User: The target is a bacterial VOC domain-containing protein.
Target sequence: MTAKHAGQLLWTDLTVKNAEEVRAFYEAVIGWISQPVEMETRTDYMMVAAGERPTAPEGMDKIAAGICNAVAEIADLPPQWLNYWGVDDLDASRAACEAHGGRLLTGIKTHGNSRYCAIADPAGAVCGLFEQND
Starting nanobody: QVQLQESGGGLVQAGGSLRLSCAASGTIDSDSIMGWYRQAPGKQREWVAGISSGGSIFYADFVKGRFTISRDNAKNTVFLQMNSLKPEDTAVYYCNRFYYRFGQIDGPWGKGTQVTVSS

Here is the predicted structure of the unmutated complex.
């Protein structure tokens, strides 16, 4: 079992309204294979390299990226790939973001016991921050 | 904070069947995939099956149609029907929540339920 650490890239995904079409696009362009995940109100896609087939949630280190139909507040941003970087304390990181010329693009969102948000740096580049809580 | 309780294990002869249950103490959020895992003595925990909130189902290759995962959202319960059991299926079985986004198992492991398959 490997714990994720602050400062590391934890996840990459794309939130778009037309996820089914976009999933097919990246299958053709990159050669990814998609695994659909039916949720209550949407279908999300776990994308993997050809030849890999995660048979389980525990095989997530083989997932190259997620493609999602809609994630609240994230869906209000322009379509873009988001890299999520780990942080130790999301509140502290959000304060530092604003103090150093960045912008908070979303509120704090929960994910199980963990929390995340999206920010923009002073150049306008967007990323996610993820605070893992066990 | 959701607590998960496994039950339904026992001693069964090879070829027999068991039905495991995983009861949640609160609402399981719709973004999680509920999963079954197992750990035999001296081996690493391995994934067995998973089910999403919308009903997508995933099985480990070794299941080969012998197990069926299902969920009852009204009861916050996930089940694993295990048929054609083999001695190799002997293990402690656990359930847990998994979030495909960020690839995280989120929440502590429970005590599990022992399945013992005699030859």
């Amino acid at each position: 079992m490997t714990a994720k650490h602050a400062g590391q890239l934890l996840w990459t995904d794309l939130t778009v309204k037309n996820a089914e079409e976009v999933r097919a696009f990246y299958e053709a362009v990159i050669g990814w294979i998609s695994q659909p995940v039916e949720m209550e109100t949407r279908t999300d896609y776990m994308m993997v390299a050809a030849g890999e087939r995660p048979t389980a949630p525990e095989g997530m280190d083989k997932i190259a990226a997620g493609i999602c139909n809609a994630v609240a507040e994230i869906a209000d941003l322009p379509p873009q790939w988001l890299n999520y970087w780990g942080v130790d304390d999301l509140d502290a990181s959000r304060a530092a973001c604003e103090a150093h010329g960045g912008r908070l693009l979303t509120g704090i969102k929960t994910h199980g016991n963990s929390r995340y948000c999206a920010i923009a740096d002073p150049a306008g580049a967007v990323c996610g921050l993820f605070e893992q809580n066990d | 904070q959701v607590q998960l309780q496994e039950s339904g294990g026992g001693l069964v002869q090879a070829g027999g069947s068991l039905r495991l249950s995983c009861a949640a103490s609160g609402t399981i959020d719709s973004d999680s995939i509920m999963g079954w895992y197992r750990q035999a003595p001296g081996k690493q925990r391995e994934w067995v099956a998973g089910i999403s909130s919308g009903g997508s189902i995933f099985y480990a290759d070794f299941v080969k149609g012998r197990f069926t995962i299902s969920r009852d959202n009204a009861k916050n319960t996930v089940f694993l029907q295990m048929n054609s059991l083999k001695p190799e299926d002997t293990a402690v079985y656990y359930c847990n929540r998994f979030y495909y986004r960020f690839g995280q198992i989120d929440g502590p492991w429970g005590k599990g339920t022992q399945v013992t398959v005699s030859s």

Reply: All structures and outcomes here are computed, not measured.

User: If D31T/G54N/Y99W goes into the binder, numbered sequentially, is the predicted complex more or less stable?

Reply: Far less stable. In CDR1, T31 trades a salt bridge with target R42 for a hydrogen bond to target H111. In CDR2, N54 gives up glycine's backbone pairing with target E38 and bonds to M39 instead. In CDR3, W99 reaches target Y116 and F130, but binder R101 and F102 lose contacts with H111. Any of these disruptions could contribute.

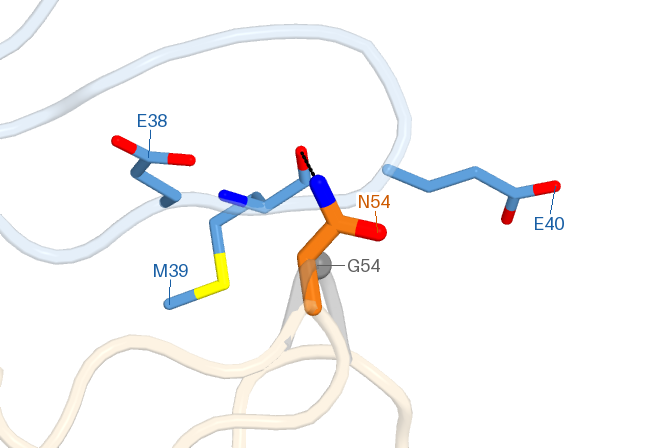
G54N beside target E38, M39 and E40, with the old side chain gray, the new one orange and target residues blue. Each close-up shows one of several predicted models, with close polar atoms joined by dashes; the text goes by what most predictions agree on, which may be fewer bonds.

User: Does the I33L/S52N/Y100G mutant retain less predicted affinity than the current lead?

Reply: Yes, far less, and it has no reliable pose. Binder I33 only grazes the target, but S52 bonds to the backbone of target E38, and Y100 rests against target M39, D44 and M46. Stripping away that ring is a plausible cause, though the swaps cannot be separated.

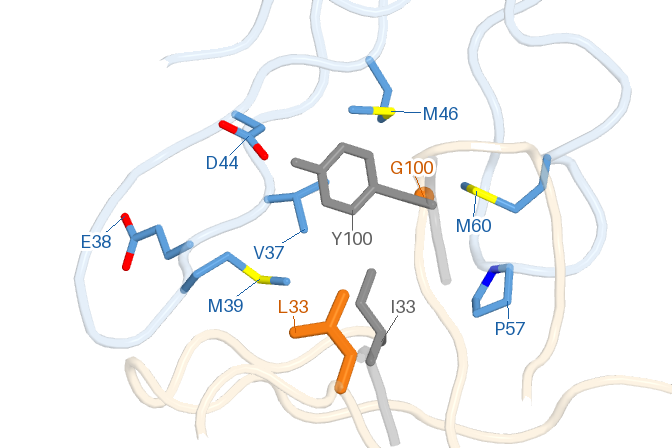
Y100G and I33L near target V37, M39, D44, M46 and P57.

User: Does S32A/Q104L raise, lower or preserve predicted binding?

Reply: It roughly preserves it. Binder position 32 has no lasting target contact either way. L104 keeps glutamine's contact with target F130 and replaces its hydrogen bond to Q132 with packing, so that bond looks dispensable.

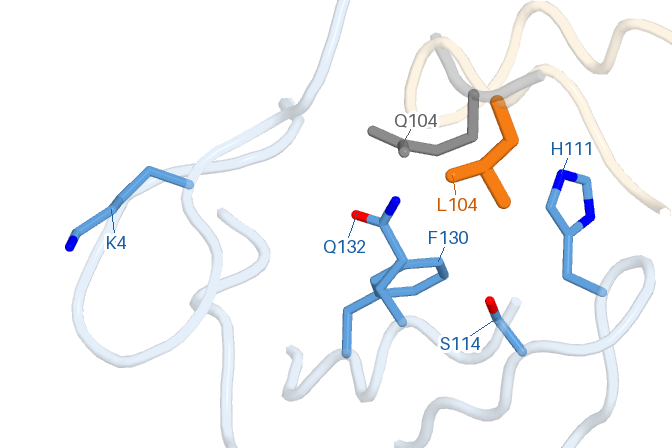
Q104L beside target F130 and Q132.

User: With S30F/F58W/F102D, is the modelled complex more or less stable?

Reply: Less stable. Binder F102 sits among target W11, Y84, H111, Y116 and F130, and aspartate keeps only W11. A small charged group is probably a poor match for those rings. Binder F30 still touches target E40, but W58 loses target Q35, and binder R101 ends up near the like charge of target R42, so the blame may be shared.

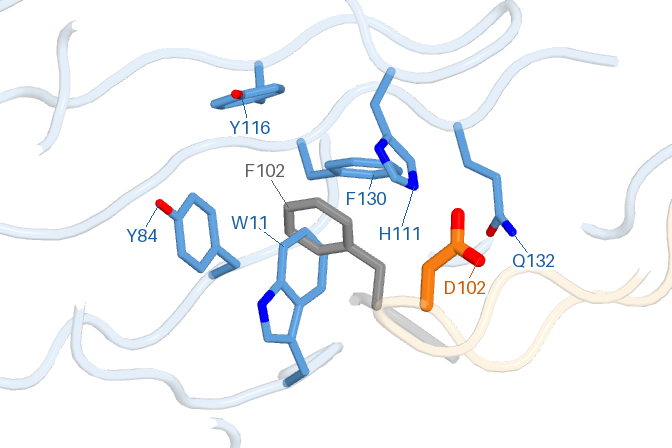
F102D among target W11, Y84, H111, Y116 and F130.

User: Does I57T/G103N/I105V retain less predicted affinity than the current lead?

Reply: No, about the same. Binder position 57 stays without a steady contact, position 103 only brushes the target before and after, and V105 picks up target E58. These positions seem peripheral enough to tolerate such swaps.

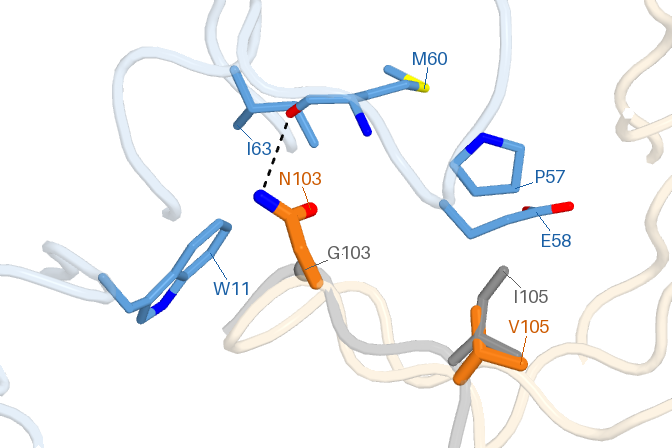
G103N and I105V near target W11, E58, M60 and I63.

User: Does F58Y/F98N raise, lower or preserve predicted binding?

Reply: It lowers it. Binder Y58 gains a hydrogen bond to the backbone of target P36 while shifting from V37 to P57. Binder N98 touches target E58 but abandons P57 and M60, nonpolar residues that suit a ring better than an amide. The salt bridge from binder D31 to target R42 also disappears. These losses may outweigh the new bond.

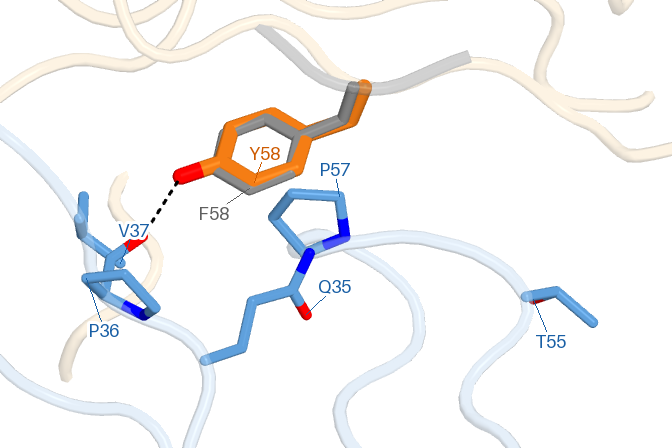
F58Y beside target Q35, P36, V37 and P57.

User: If S52N/S56R goes in, is the predicted complex more or less stable?

Reply: Far less stable. Both CDR2 serines hydrogen-bond to the backbone of target E38. N52 keeps its bond, but R56 moves to target P36, and binder F58 loses target Q35. Small hydroxyl side chains probably fit this close approach to the target strand better. S52N appears in both this mutant and the poseless one, but never alone.

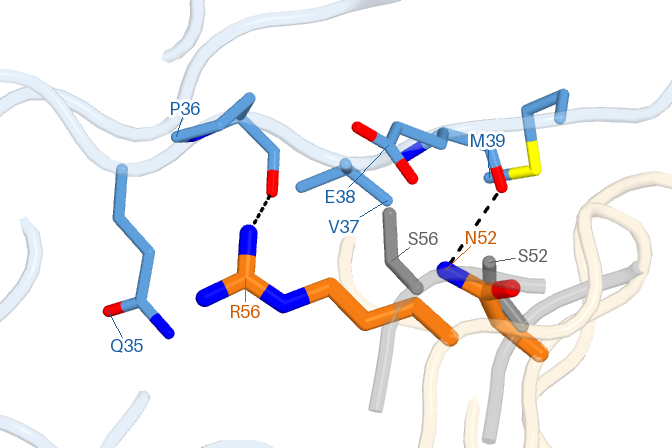
S56R and S52N along target P36, V37 and E38.

User: Does the S53V/Y100N mutant retain less predicted affinity than the current lead?

Reply: Yes, it retains less. Binder V53 lies against target M39 and E40 but lacks the hydroxyl that bonds to the E40 backbone. Binder N100 keeps target M46 while losing M39 and the hydrogen bond to D44. Both swaps remove a polar anchor, and asparagine probably leaves the tyrosine's space underfilled.

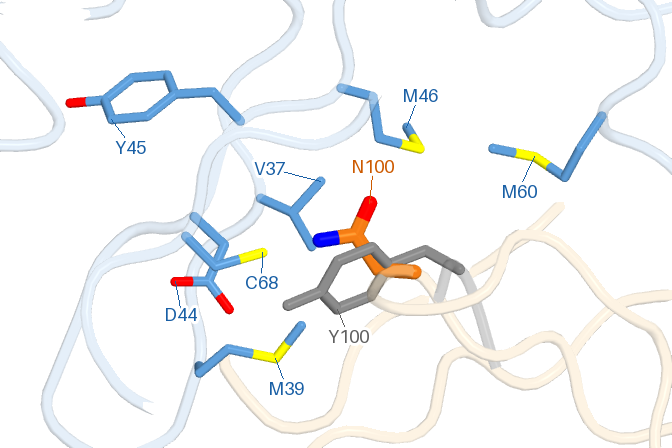
Y100N near target M39, D44 and M46.

User: Does D31E/S56T raise, lower or preserve predicted binding?

Reply: It raises it, making this mutant the current lead. Binder E31 keeps the salt bridge to target R42 and, being longer, also reaches H111. Binder T56 keeps the bond to the target E38 backbone and, with its extra methyl, packs against V37. Each preserves a polar interaction while adding packing, so either could be responsible.

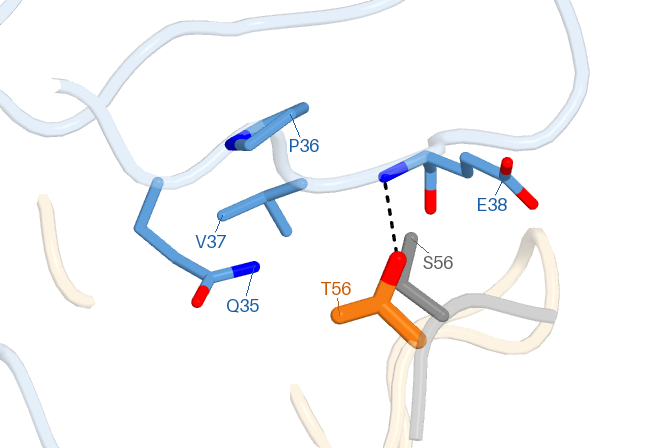
S56T beside target V37 and E38.

User: With E31Q/G107N, is the modelled complex more or less stable?

Reply: Less stable. Binder Q31 hydrogen-bonds to target H111, but without a charge it cannot form the salt bridge to R42. In CDR3, G107 grazes target N113, whereas N107 has no steady partner, and binder F102 loses target Y116. The missing charge is a likely contributor, though it is not isolated.

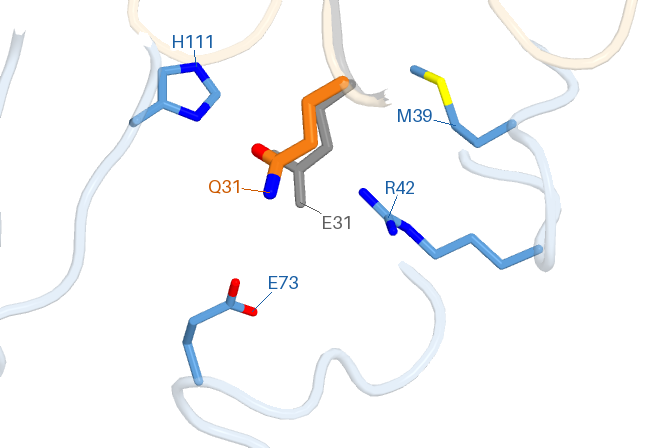
E31Q near target R42 and H111.

User: Does S32A/Y100W retain less predicted affinity than the current lead?

Reply: No, it holds more and becomes the current lead. Binder W100 gives up tyrosine's hydrogen bond to target D44 and its contact with M39. It still touches target W11, D44 and M46, and extends to V37, Y45, I63 and G66. The larger ring probably fills this mostly nonpolar pocket better. Binder A32 has no steady contact and was part of a neutral mutant earlier, which points toward tryptophan without proving it.

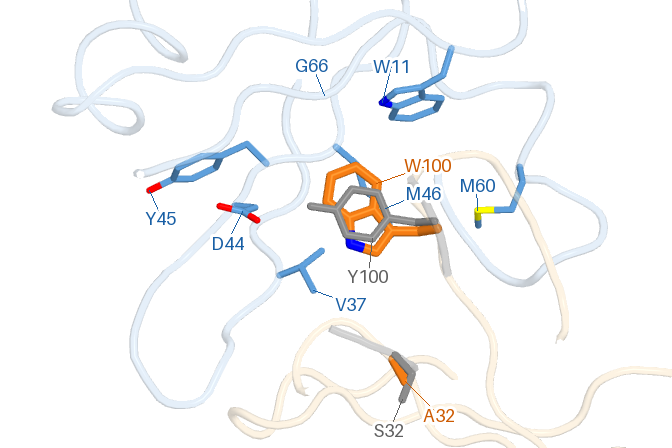
Y100W and S32A, with target W11, V37, D44, Y45, M46 and G66.

User: Does F58I/F102Y raise, lower or preserve predicted binding?

Reply: It lowers it. Binder I58 exchanges target Q35 and M46 for T55. Binder Y102 keeps target W11, H111 and F130 but loses Y84, perhaps because its hydroxyl is awkward among those rings. Binder W100 also loses target W11, while binder E31 and R101 approach like charges, target D44 and R42 respectively. Either swap could cause this rearrangement.

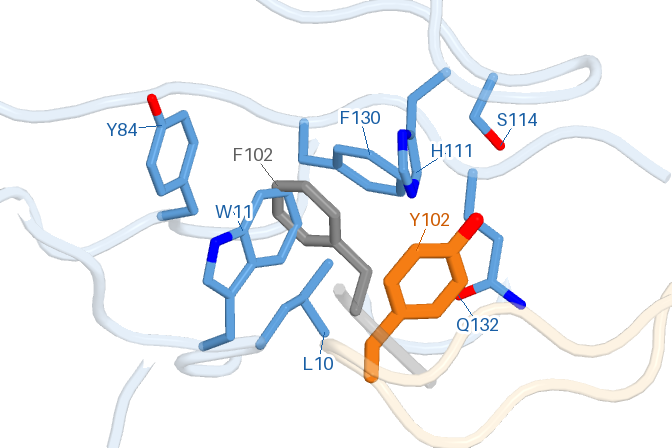
F102Y among target W11, Y84, H111 and F130.

User: If F98Y/Q104T/I105V goes in, is the predicted complex more or less stable?

Reply: More stable, so it takes over as the current lead. Binder Y98 keeps the ring against target P57 and M60. Binder T104 packs against target F130 and Q132, replacing the bonds that Q104 makes to H111 and S114 in the previous lead. Binder V105 eases away from target P57, and binder R97 gains a hydrogen bond to target N113. These contacts do not clearly explain the gain.

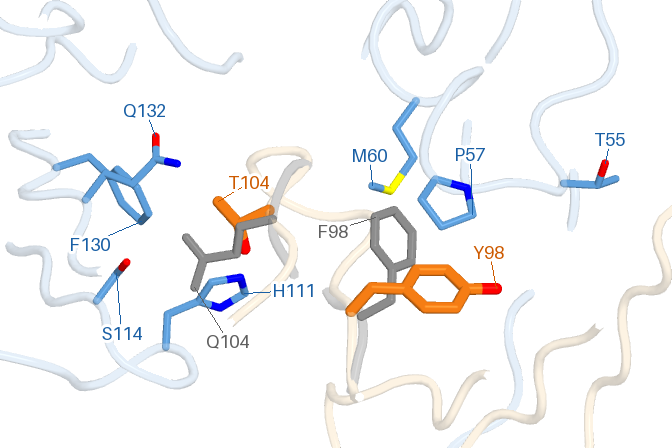
Q104T and F98Y near target P57, M60, F130 and Q132.

User: Does the W100L/D106Q mutant retain less predicted affinity than the current lead?

Reply: Yes, it retains less. Binder L100 touches target M46, M60 and I63 but loses the rest of the pocket, including W11 and Y45, suggesting that being hydrophobic is not enough. Binder Q106 keeps its bond to the target N113 backbone and adds N133, but binder R97 and G107 lose their bonds to N113, which may also matter.

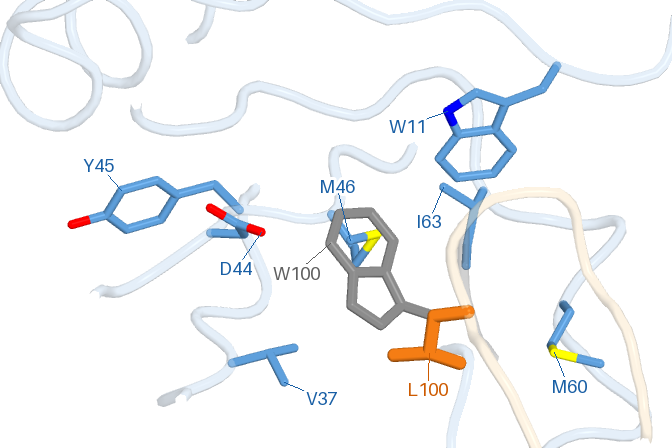
W100L near target W11, Y45, M46, M60 and I63.

User: Does E31D/G54A/G107P raise, lower or preserve predicted binding?

Reply: It lowers it. The shorter binder D31 keeps the salt bridge to target R42 but loses the hydrogen bond to H111. Binder A54 and P107 keep their backbone bonds to target E38 and N113 and add packing, though binder R97 loses N113. Reduced reach at 31 could explain the drop, as could stiffening the loops by replacing glycines.

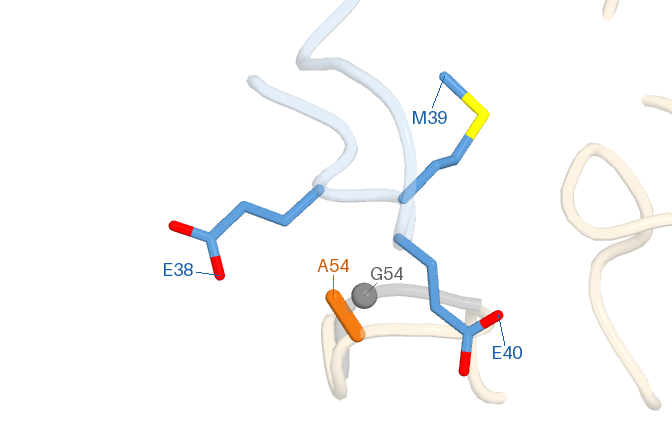
G54A beside target E38, M39 and E40.

User: Which design comes out best overall?

Reply: The one carrying D31E/S32A/S56T/F98Y/Y100W/Q104T/I105V, which is predicted to bind far better than the start, with a confidently modelled interface.
Final sequence: QVQLQESGGGLVQAGGSLRLSCAASGTIDSEAIMGWYRQAPGKQREWVAGISSGGTIFYADFVKGRFTISRDNAKNTVFLQMNSLKPEDTAVYYCNRYYWRFGTVDGPWGKGTQVTVSS

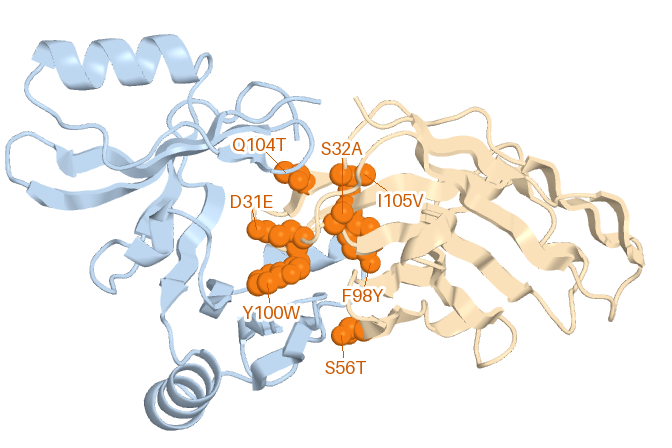
The whole final complex, with the target pale blue, the binder pale orange and side chains that differ from the start as orange spheres.

User: What does this target want from a binder?

Reply: The predictions favor an aromatic CDR3: tryptophan at 100 in the pocket around target W11, V37 and M46, phenylalanine at 102 among the target's rings, and a ring at 98 against target P57 and M60. Between them, binder R101 pairs with target D13, while binder D106 and G107 bond to target N113.

In CDR2, they favor S52, S53, G54 and T56, small residues that hydrogen-bond to the target backbone at E38 and E40, with phenylalanine at 58. In CDR1, glutamate at 31 reaches both target R42 and H111. Binder framework residues Y37 and W47 add packing around target P57.

Binder positions 32, 57 and 103 to 105 appear more tolerant. The predictions disfavor shrinking 100, putting polar groups on 102, neutralizing 31 or crowding the CDR2 turn, though each of those lessons comes from swaps made in combination.